Scientist: The target is a NUDIX domain-containing protein from Geodermatophilaceae, possibly just one domain of it: MPHTSPTDGWTTCALGHRHWGLVGAAGLLVHRPGPGGTEALLQHRVEWSHHGGTWGTPGGALDLGETPADGALREAREELGLLPGQLALGAQSVDDHGGWSYTTVLAVPTGDLDPSGLVLNRESTEVAWLPLADPGVVLHPGLAASLPSLRALIG

The starting minibinder is: QLSAIERRELRIRRMIEIFSPETQEQLMAAARRAVRTGDAEAGRQEAARLVRENPPESVAKGPHGPSDLYKFLRSFEAELEKLIEAAR

Folding the sequences together gives this model.
Amino acid sequence: MPHTSPTDGWTTCALGHRHWGLVGAAGLLVHRPGPGGTEALLQHRVEWSHHGGTWGTPGGALDLGETPADGALREAREELGLLPGQLALGAQSVDDHGGWSYTTVLAVPTGDLDPSGLVLNRESTEVAWLPLADPGVVLHPGLAASLPSLRALIG
Amino acid sequence: QLSAIERRELRIRRMIEIFSPETQEQLMAAARRAVRTGDAEAGRQEAARLVRENPPESVAKGPHGPSDLYKFLRSFEAELEKLIEAAR
């Protein structure tokens, strides 16, 4: 059954935008070194988009009392079938909009992580390792805006 | 005391309040069709079309707009599933 929470709902940030999640949101960026530089495990969603879909990280609204790390892991498990034992968590990057924030939790795989072996829910049409410097796809605008900060944290 | 159905309908009304009154009524009509057919996924697909055609600017122009609307649609479908179950 899809996850629902009393923190589901719209929040207006200081910039006047409306965001889903009464207590903020979090997502998981799994990264690894690759031949063209750092790669990230990204997923494609097509259900709602003016552009036929975008690539981004698993994520969603935080539950009451949930840390960004726990929320990011929960969403990754629900959307991509990633298990906590497959991941080692790292730094977090907070995109603070004033009154609402989105936290990206960085992680690295603990072993080989083959996207073809993941069990996707129907929210994702595809998942792949893509290079962060030049992904070759249309990125979620929040991810695209955060890339310089995220890449600096990864190193 | 509100019934289980009435509580679920109120939650849906709150979730869709950011849309125009016309879009809100179209979303409620989609929810009622989903209940009649027992098909929450079809209701989500109809809602996704309505949202795509009538995006609220305050969400669509934000840097997290696609994921905000996507997560709204996920929760909308989940509420439809609960409403269908309550109506059995």

All structures and changes in binding here are computed predictions, unconfirmed by measurement.

The first step is P66H, at a binder proline resting against the target's His140 and Pro141. What happens?

Colleague: It is predicted to be tolerated but brings no gain, so the working design keeps proline. His66 only grazes the target's Trp48, and backbone hydrogen bonds from the binder's Pro63 and Ser67 are lost. New contacts with the target's Trp10 may compensate.

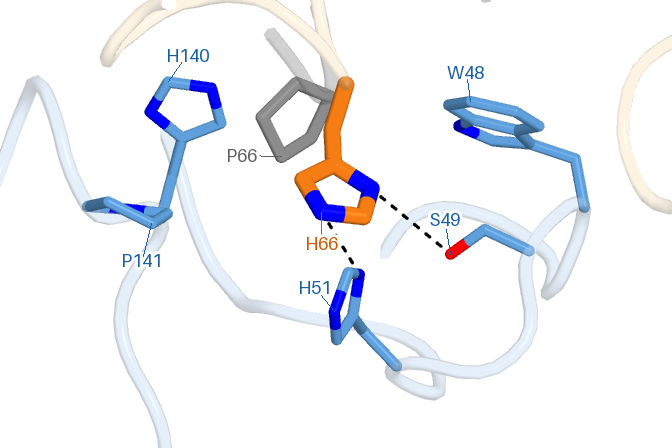
P66H, with the old side chain gray, the new one orange, and target residues including Trp48, His140 and Pro141 blue. Here and below, any dashes link polar atoms that lie close in one sampled model; some don't hold up in repeat predictions, and the text doesn't count them.

Scientist: What about F72M? The binder's Phe72 lies against the target's Trp10 and Trp20.

Colleague: Predicted affinity is higher, and Met72 joins the working design. From helix 5 it touches the same tryptophans, while the binder's Glu17 gains a salt bridge to the target's Arg18 and some other contacts shift. A flexible methionine may fit against these rings more comfortably than a rigid phenyl group.

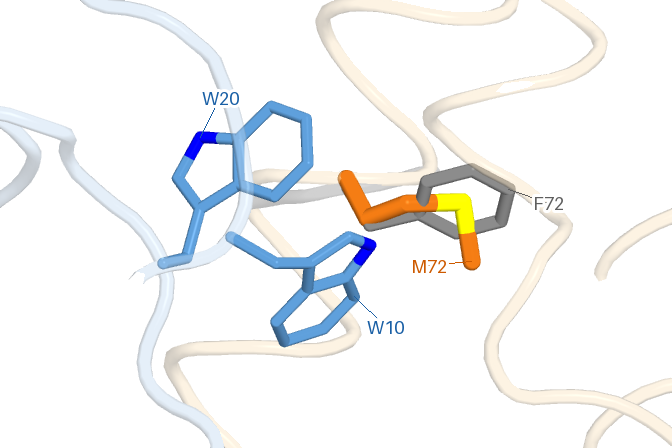
F72M beside the target's Trp10 and Trp20.

Scientist: S75D changes a helix 5 serine that hydrogen-bonds to the target's Asp8 and touches its Trp20. How does it fare?

Colleague: It ranks lower, so serine stays. Asp75 touches the target's Thr4 and hydrogen-bonds to Trp20, but puts a negative charge beside Asp8. Trading the hydrogen bond with Asp8 for repulsion probably outweighs those gains.

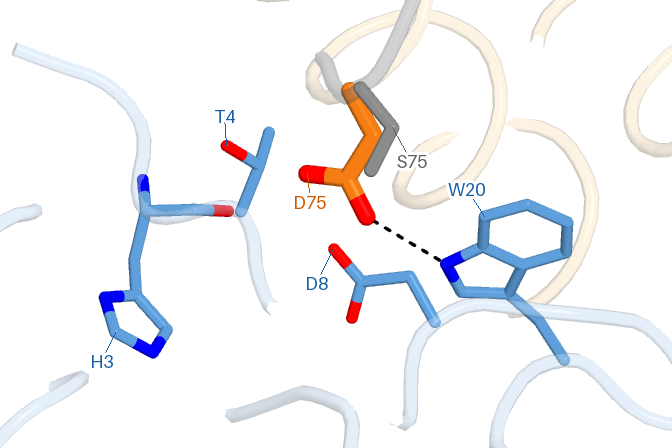
S75D with the target's Thr4, Asp8 and Trp20.

Scientist: And L69W+S75H? That changes the same serine along with the binder's Leu69, which contacts the target's Trp10 and Trp48.

Colleague: The pair is predicted to be damaging and is dropped. The binder cannot be placed reliably, so there are no new contacts to interpret. Either larger side chain might crowd the interface, but neither can be singled out.

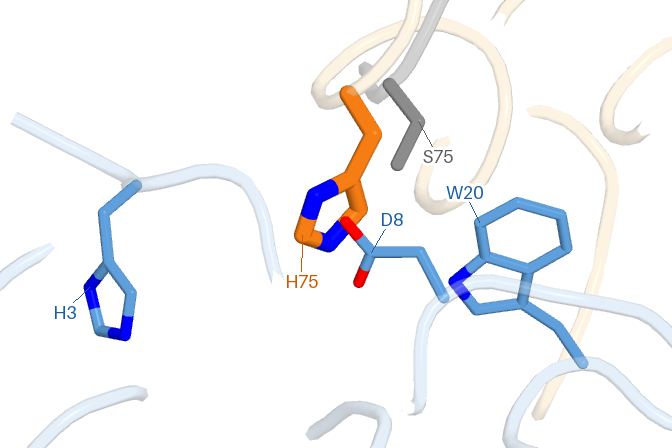
S75H, one mutation of the pair, with the target's His3, Asp8 and Trp20.

Scientist: Next is G62S, in the loop before helix 5, where glycine makes no consistent contact with the target.

Colleague: That comes out ahead in the prediction and is kept. Ser62 and its neighbor Lys61 now touch the target's His17, and the binder's Ser58 and His64 gain packing against the target's Arg18 and His97, respectively. Serine may help by adding a small contact surface and restraining the loop.

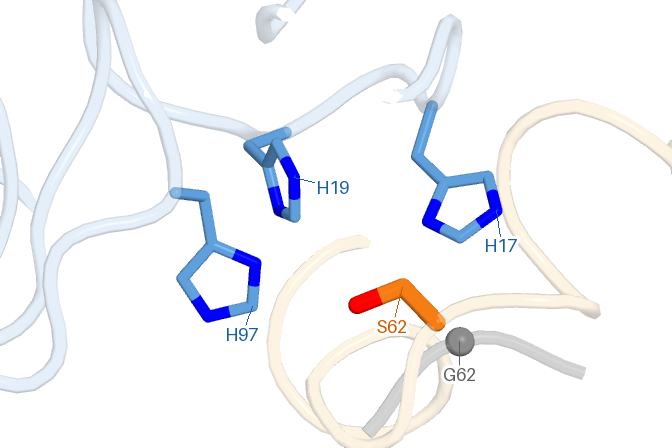
G62S with the target's His17, His19 and His97.

Scientist: What does Y70F do? The binder's Tyr70 sits against the target's Arg45, Trp48 and Glu123, and hydrogen-bonds to that glutamate.

Colleague: It is predicted to be harmless, without an advantage, so tyrosine remains. Phe70 keeps the same neighbors but loses the hydrogen bond. The target's Glu123 forms salt bridges with the binder's Lys71 and Arg74 in place of Arg44, which may make the hydroxyl dispensable.

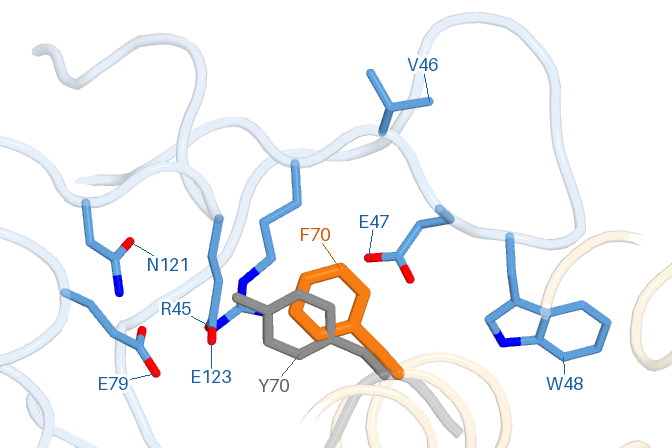
Y70F among the target's Arg45, Trp48, Glu79 and Glu123.

Scientist: E81L+K82R lies toward the end of helix 5. The binder's Glu81 touches the target's Pro2, while Lys82 has no regular partner. Does the ranking move?

Colleague: It stays about level, and neither mutation is kept. Leu81 meets the target's Met1, and Arg82 only brushes Met1 and Thr4. Chain ends are often mobile, so these contacts may contribute little.

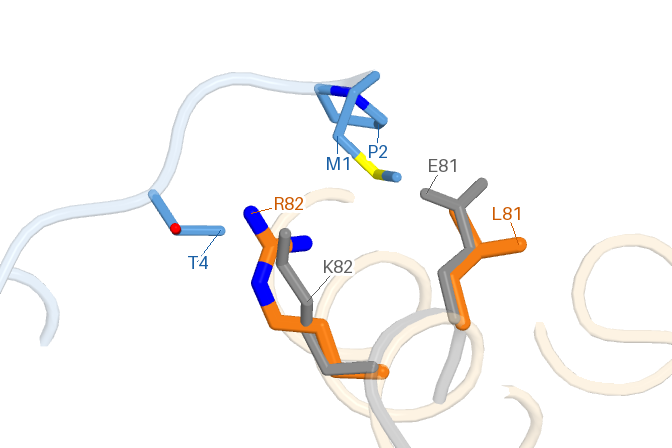
E81L+K82R near the target's Met1, Pro2 and Thr4.

Scientist: How about S58W in helix 4? This serine touches the target's Arg18, and their backbones share a hydrogen bond.

Colleague: Predicted affinity is far lower, so Ser58 stays. Trp58 reaches the target's Trp10 and Arg18, but the backbone bond disappears. The binder's Val59 loses contact with both residues, and its Ile18 loses Arg18. The bulky ring seems to displace a patch that already fitted closely.

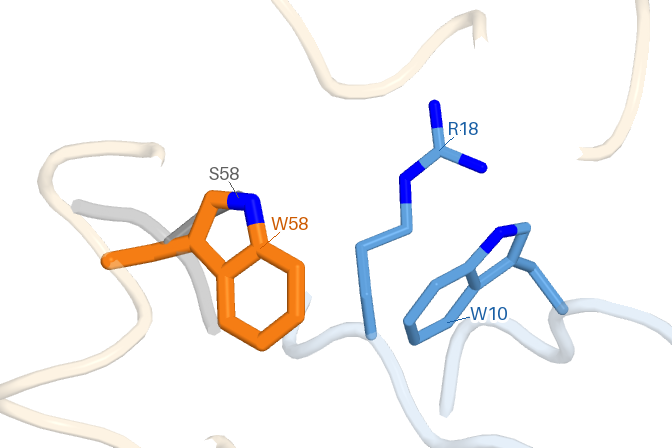
S58W by the target's Trp10 and Arg18, with the old binder overlaid on the new pose.

Scientist: Then comes M15N+E41R. In helix 1, Met15 touches the target's Trp20 and makes a backbone hydrogen bond to its Trp10. In helix 3, Glu41 forms a salt bridge with the target's Arg122.

Colleague: Together they are predicted to be advantageous, and both enter the working design. Asn15 retains methionine's contacts, while Arg41 replaces the salt bridge with neighboring positive charges. The binder's Arg44 no longer sits near Arg122, and its Leu69 gains contact with Trp10. These contacts don't readily explain the gain, and neither mutation can be credited alone.

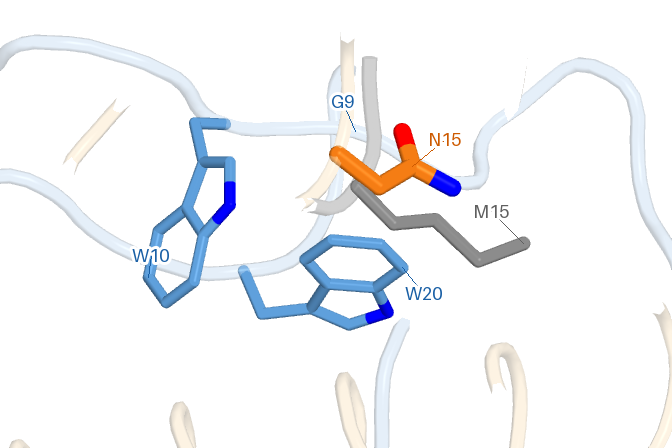
M15N, one mutation of the pair, with the target's Gly9, Trp10 and Trp20.

Scientist: V59L alters the helix 4 valine nestled against the target's Trp10 and Arg18. What is the result?

Colleague: It comes out behind in the prediction, and valine is retained. Leu59 touches the same residues, but the binder's Ser58 loses its backbone bond to Arg18, and its Ile18 and Lys61 also lose contacts. Even a little extra length may push the neighbors out of place.

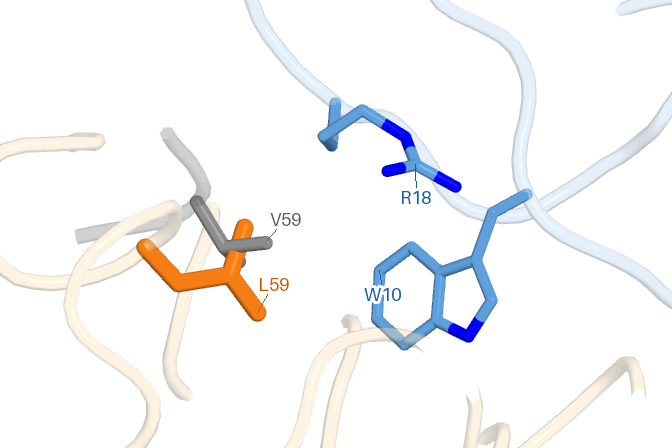
V59L against the target's Trp10 and Arg18.

Scientist: What about Y70R+K71W? Tyr70 still contacts the target's Arg45, Trp48 and Glu123. The binder's Lys71 touches the target's Trp20 and Gly60, hydrogen-bonds to the Gly59 backbone and pairs with Glu79, while lying near positively charged Arg45.

Colleague: Predicted affinity is far higher, and both are carried forward. Arg70 keeps tyrosine's neighbors and forms salt bridges with the target's Glu79 and Glu123, despite being near Arg45. Trp71 preserves the Gly59 hydrogen bond and fits among the target's Trp20, Ala25, Gly59, Gly60 and Tyr102. The binder's Arg14 and Arg74 also gain polar contacts. Plausibly tryptophan fills a pocket while arginine takes over the charge pairing, though their contributions aren't separated.

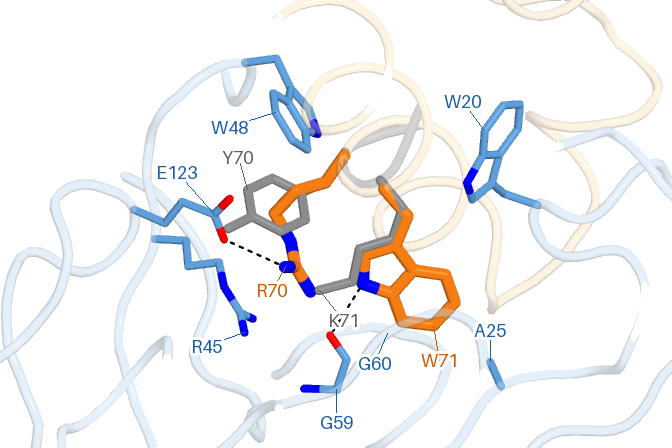
Y70R+K71W with the target's Trp20, Ala25, Arg45, Trp48, Gly59 and Glu123.

Scientist: H64Y+S67D changes the start of helix 5. His64 hydrogen-bonds to the target's Asp95 and His97 and touches its Trp100 and Tyr102. The binder's Ser67 bonds to the target's His140 through both backbone and side chain. How does the pair rank?

Colleague: Far lower, so it is discarded. Tyr64 merely skims the target's His50. Asp67 still bonds to His140 and gains a salt bridge to the target's Arg45, but binder helix 3 loses contacts with the target's Glu47 and Trp48. The losses probably outweigh the new bridge, though this step cannot say which mutation is responsible.

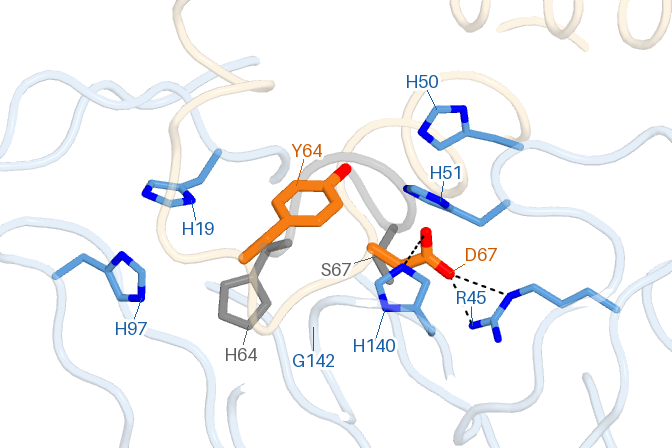
H64Y+S67D with the target's Arg45, His50, His97 and His140.

Scientist: And S67D alone, at that serine bonded to the target's His140?

Colleague: It is predicted to be very harmful, and Ser67 stays. The binder adopts a different pose, in which Asp67 has no lasting target contact. This mutation could therefore account for the pair's decline. The site seems to suit a small neutral hydroxyl better than a carboxylate, which is costly to bury.

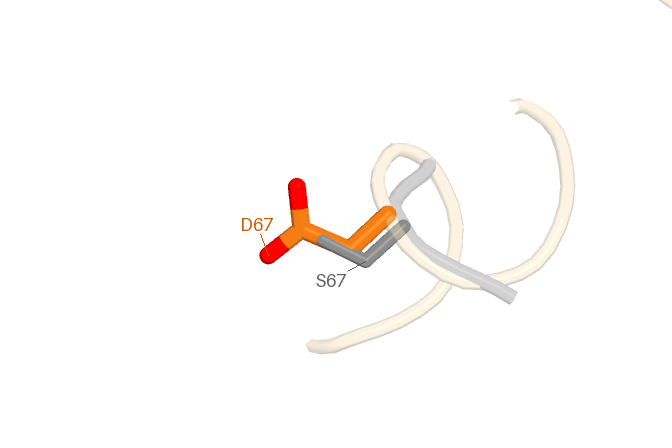
S67D with the old binder overlaid on the new pose and no target residue near enough to draw.

Scientist: And H64Y alone, at the histidine among the target's Asp95, His97, Trp100 and Tyr102?

Colleague: That is predicted to be tolerated, with no gain, so histidine remains. Tyr64 keeps the Asp95 hydrogen bond and the aromatic neighbors, loses the bond to His97, and adds contact with the target's Gly142. Either polar ring appears able to serve here.

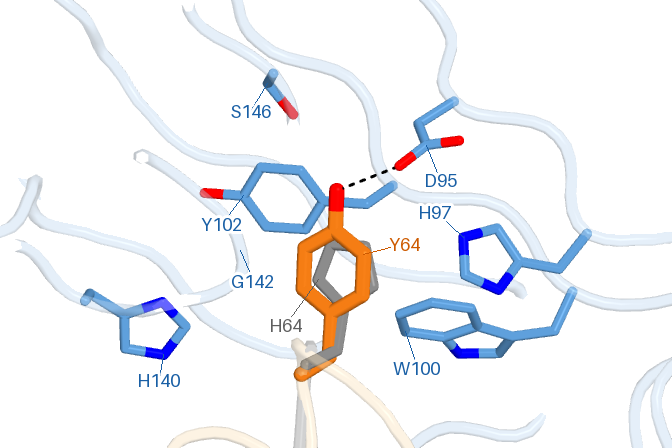
H64Y among the target's Asp95, His97, Trp100 and Tyr102.

Scientist: L73I changes a helix 5 leucine that leans on the target's Trp48. What follows?

Colleague: The design falls far behind in the prediction, so leucine is kept. The pose changes, leaving Ile73 without a consistent partner. Isoleucine branches closer to the backbone, which may suit the helix or its packing less well, but the contacts don't explain so large an effect.

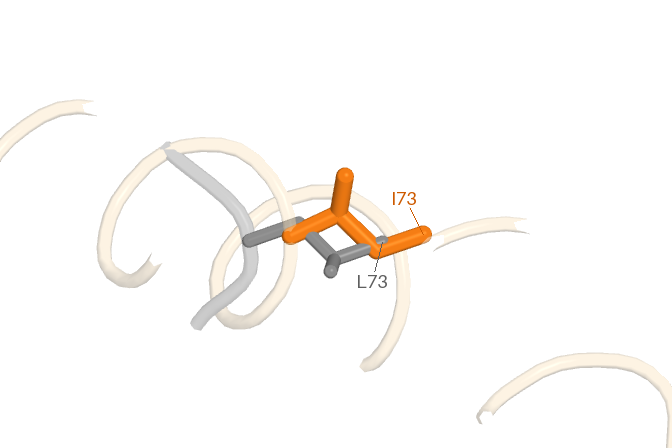
L73I with the old binder superimposed on the new pose and no target residue within drawing range.

Scientist: What of E17Y? This binder loop glutamate touches the target's Trp10 and forms a salt bridge with its Arg18.

Colleague: It is predicted to be severely damaging and is left out. The binder sits differently, with Tyr17 against the target's Leu120 and Asn121. Losing the charge pair may loosen the original arrangement, or the ring may favor another surface.

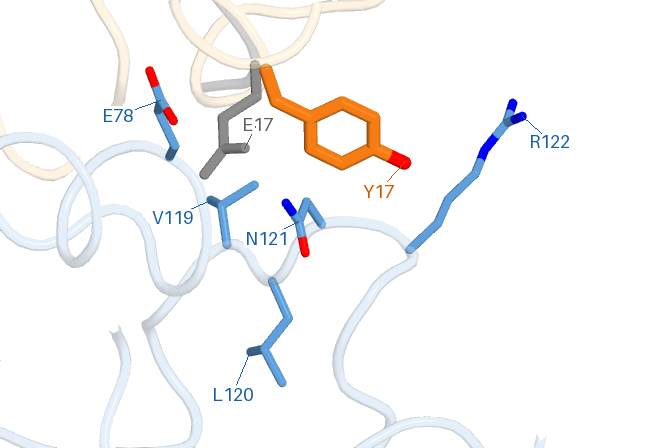
E17Y near the target's Leu120 and Asn121, with the old binder overlaid on the new pose.

Scientist: How does H64Y+E81A do? His64 has the same partners around the target's Asp95 and His97, and the binder's Glu81 only grazes the target's Met1 and Pro2.

Colleague: Predicted affinity is about unchanged, and the working design stands. Tyr64 repeats the contacts it made alone, and Ala81 has no regular partner, suggesting that position 81 matters little. The binder's Leu73 also loses contact with the target's Trp48, so losing that contact is unlikely to explain L73I by itself.

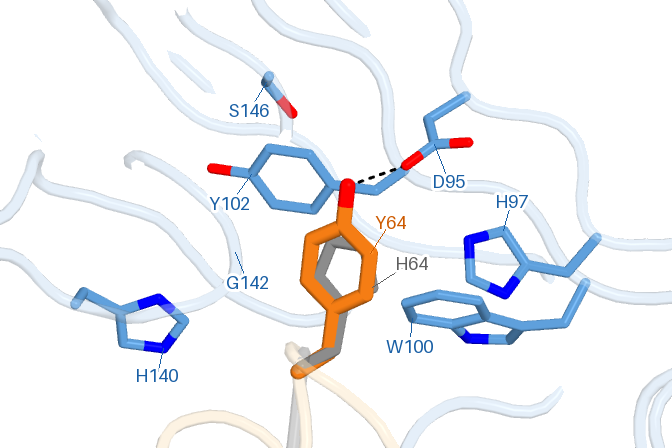
H64Y, one mutation of the pair, with the target's Asp95, His97, Trp100 and Tyr102.

Scientist: Which design is best overall?

Colleague: The one carrying M15N+E41R+G62S+Y70R+K71W+F72M. It ranks far higher than the start, and its interface is predicted with confidence: QLSAIERRELRIRRNIEIFSPETQEQLMAAARRAVRTGDARAGRQEAARLVRENPPESVAKSPHGPSDLRWMLRSFEAELEKLIEAAR

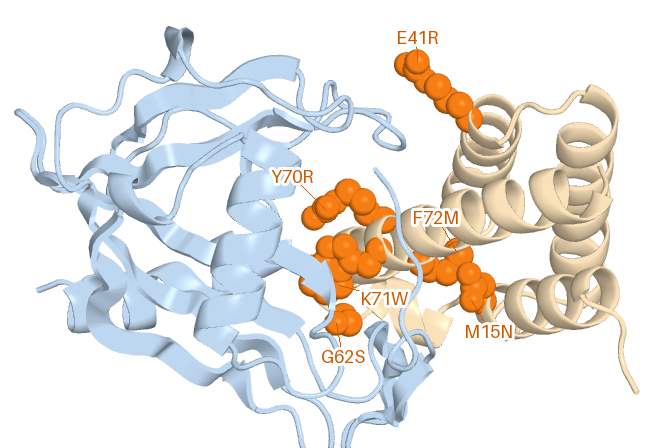
The final complex, with the target pale blue, the binder pale orange, and side chains that differ from the start as orange spheres.

Scientist: So what does this target want from a binder?

Colleague: The predictions favor an interface carried by helix 5. The largest gain comes from binder Arg70 and Trp71 together, pairing a positive charge with the target's Glu79 and Glu123 and setting a large ring beside its Trp20 and Gly59. Along that helix, they favor a hydrogen-bonding ring at 64, small neutral serines at 67 and 75, flexible methionine at 72 and leucine at 73. The binder's Asp68 and Arg74 supply further polar contacts, though neither is varied.

Around the target's Trp10, His17 and Arg18, the predictions favor compact binder residues, Ser58, Val59 and Ser62, plus acidic Glu17. The binder's Asn15 and Arg41 are supported only as a pair, while positions 66, 81 and 82 accept the changes tried without benefit. The things to avoid are extra bulk at 58 or 59, aspartate at 67 or 75, isoleucine at 73, tyrosine at 17, and enlarging 69 and 75 together.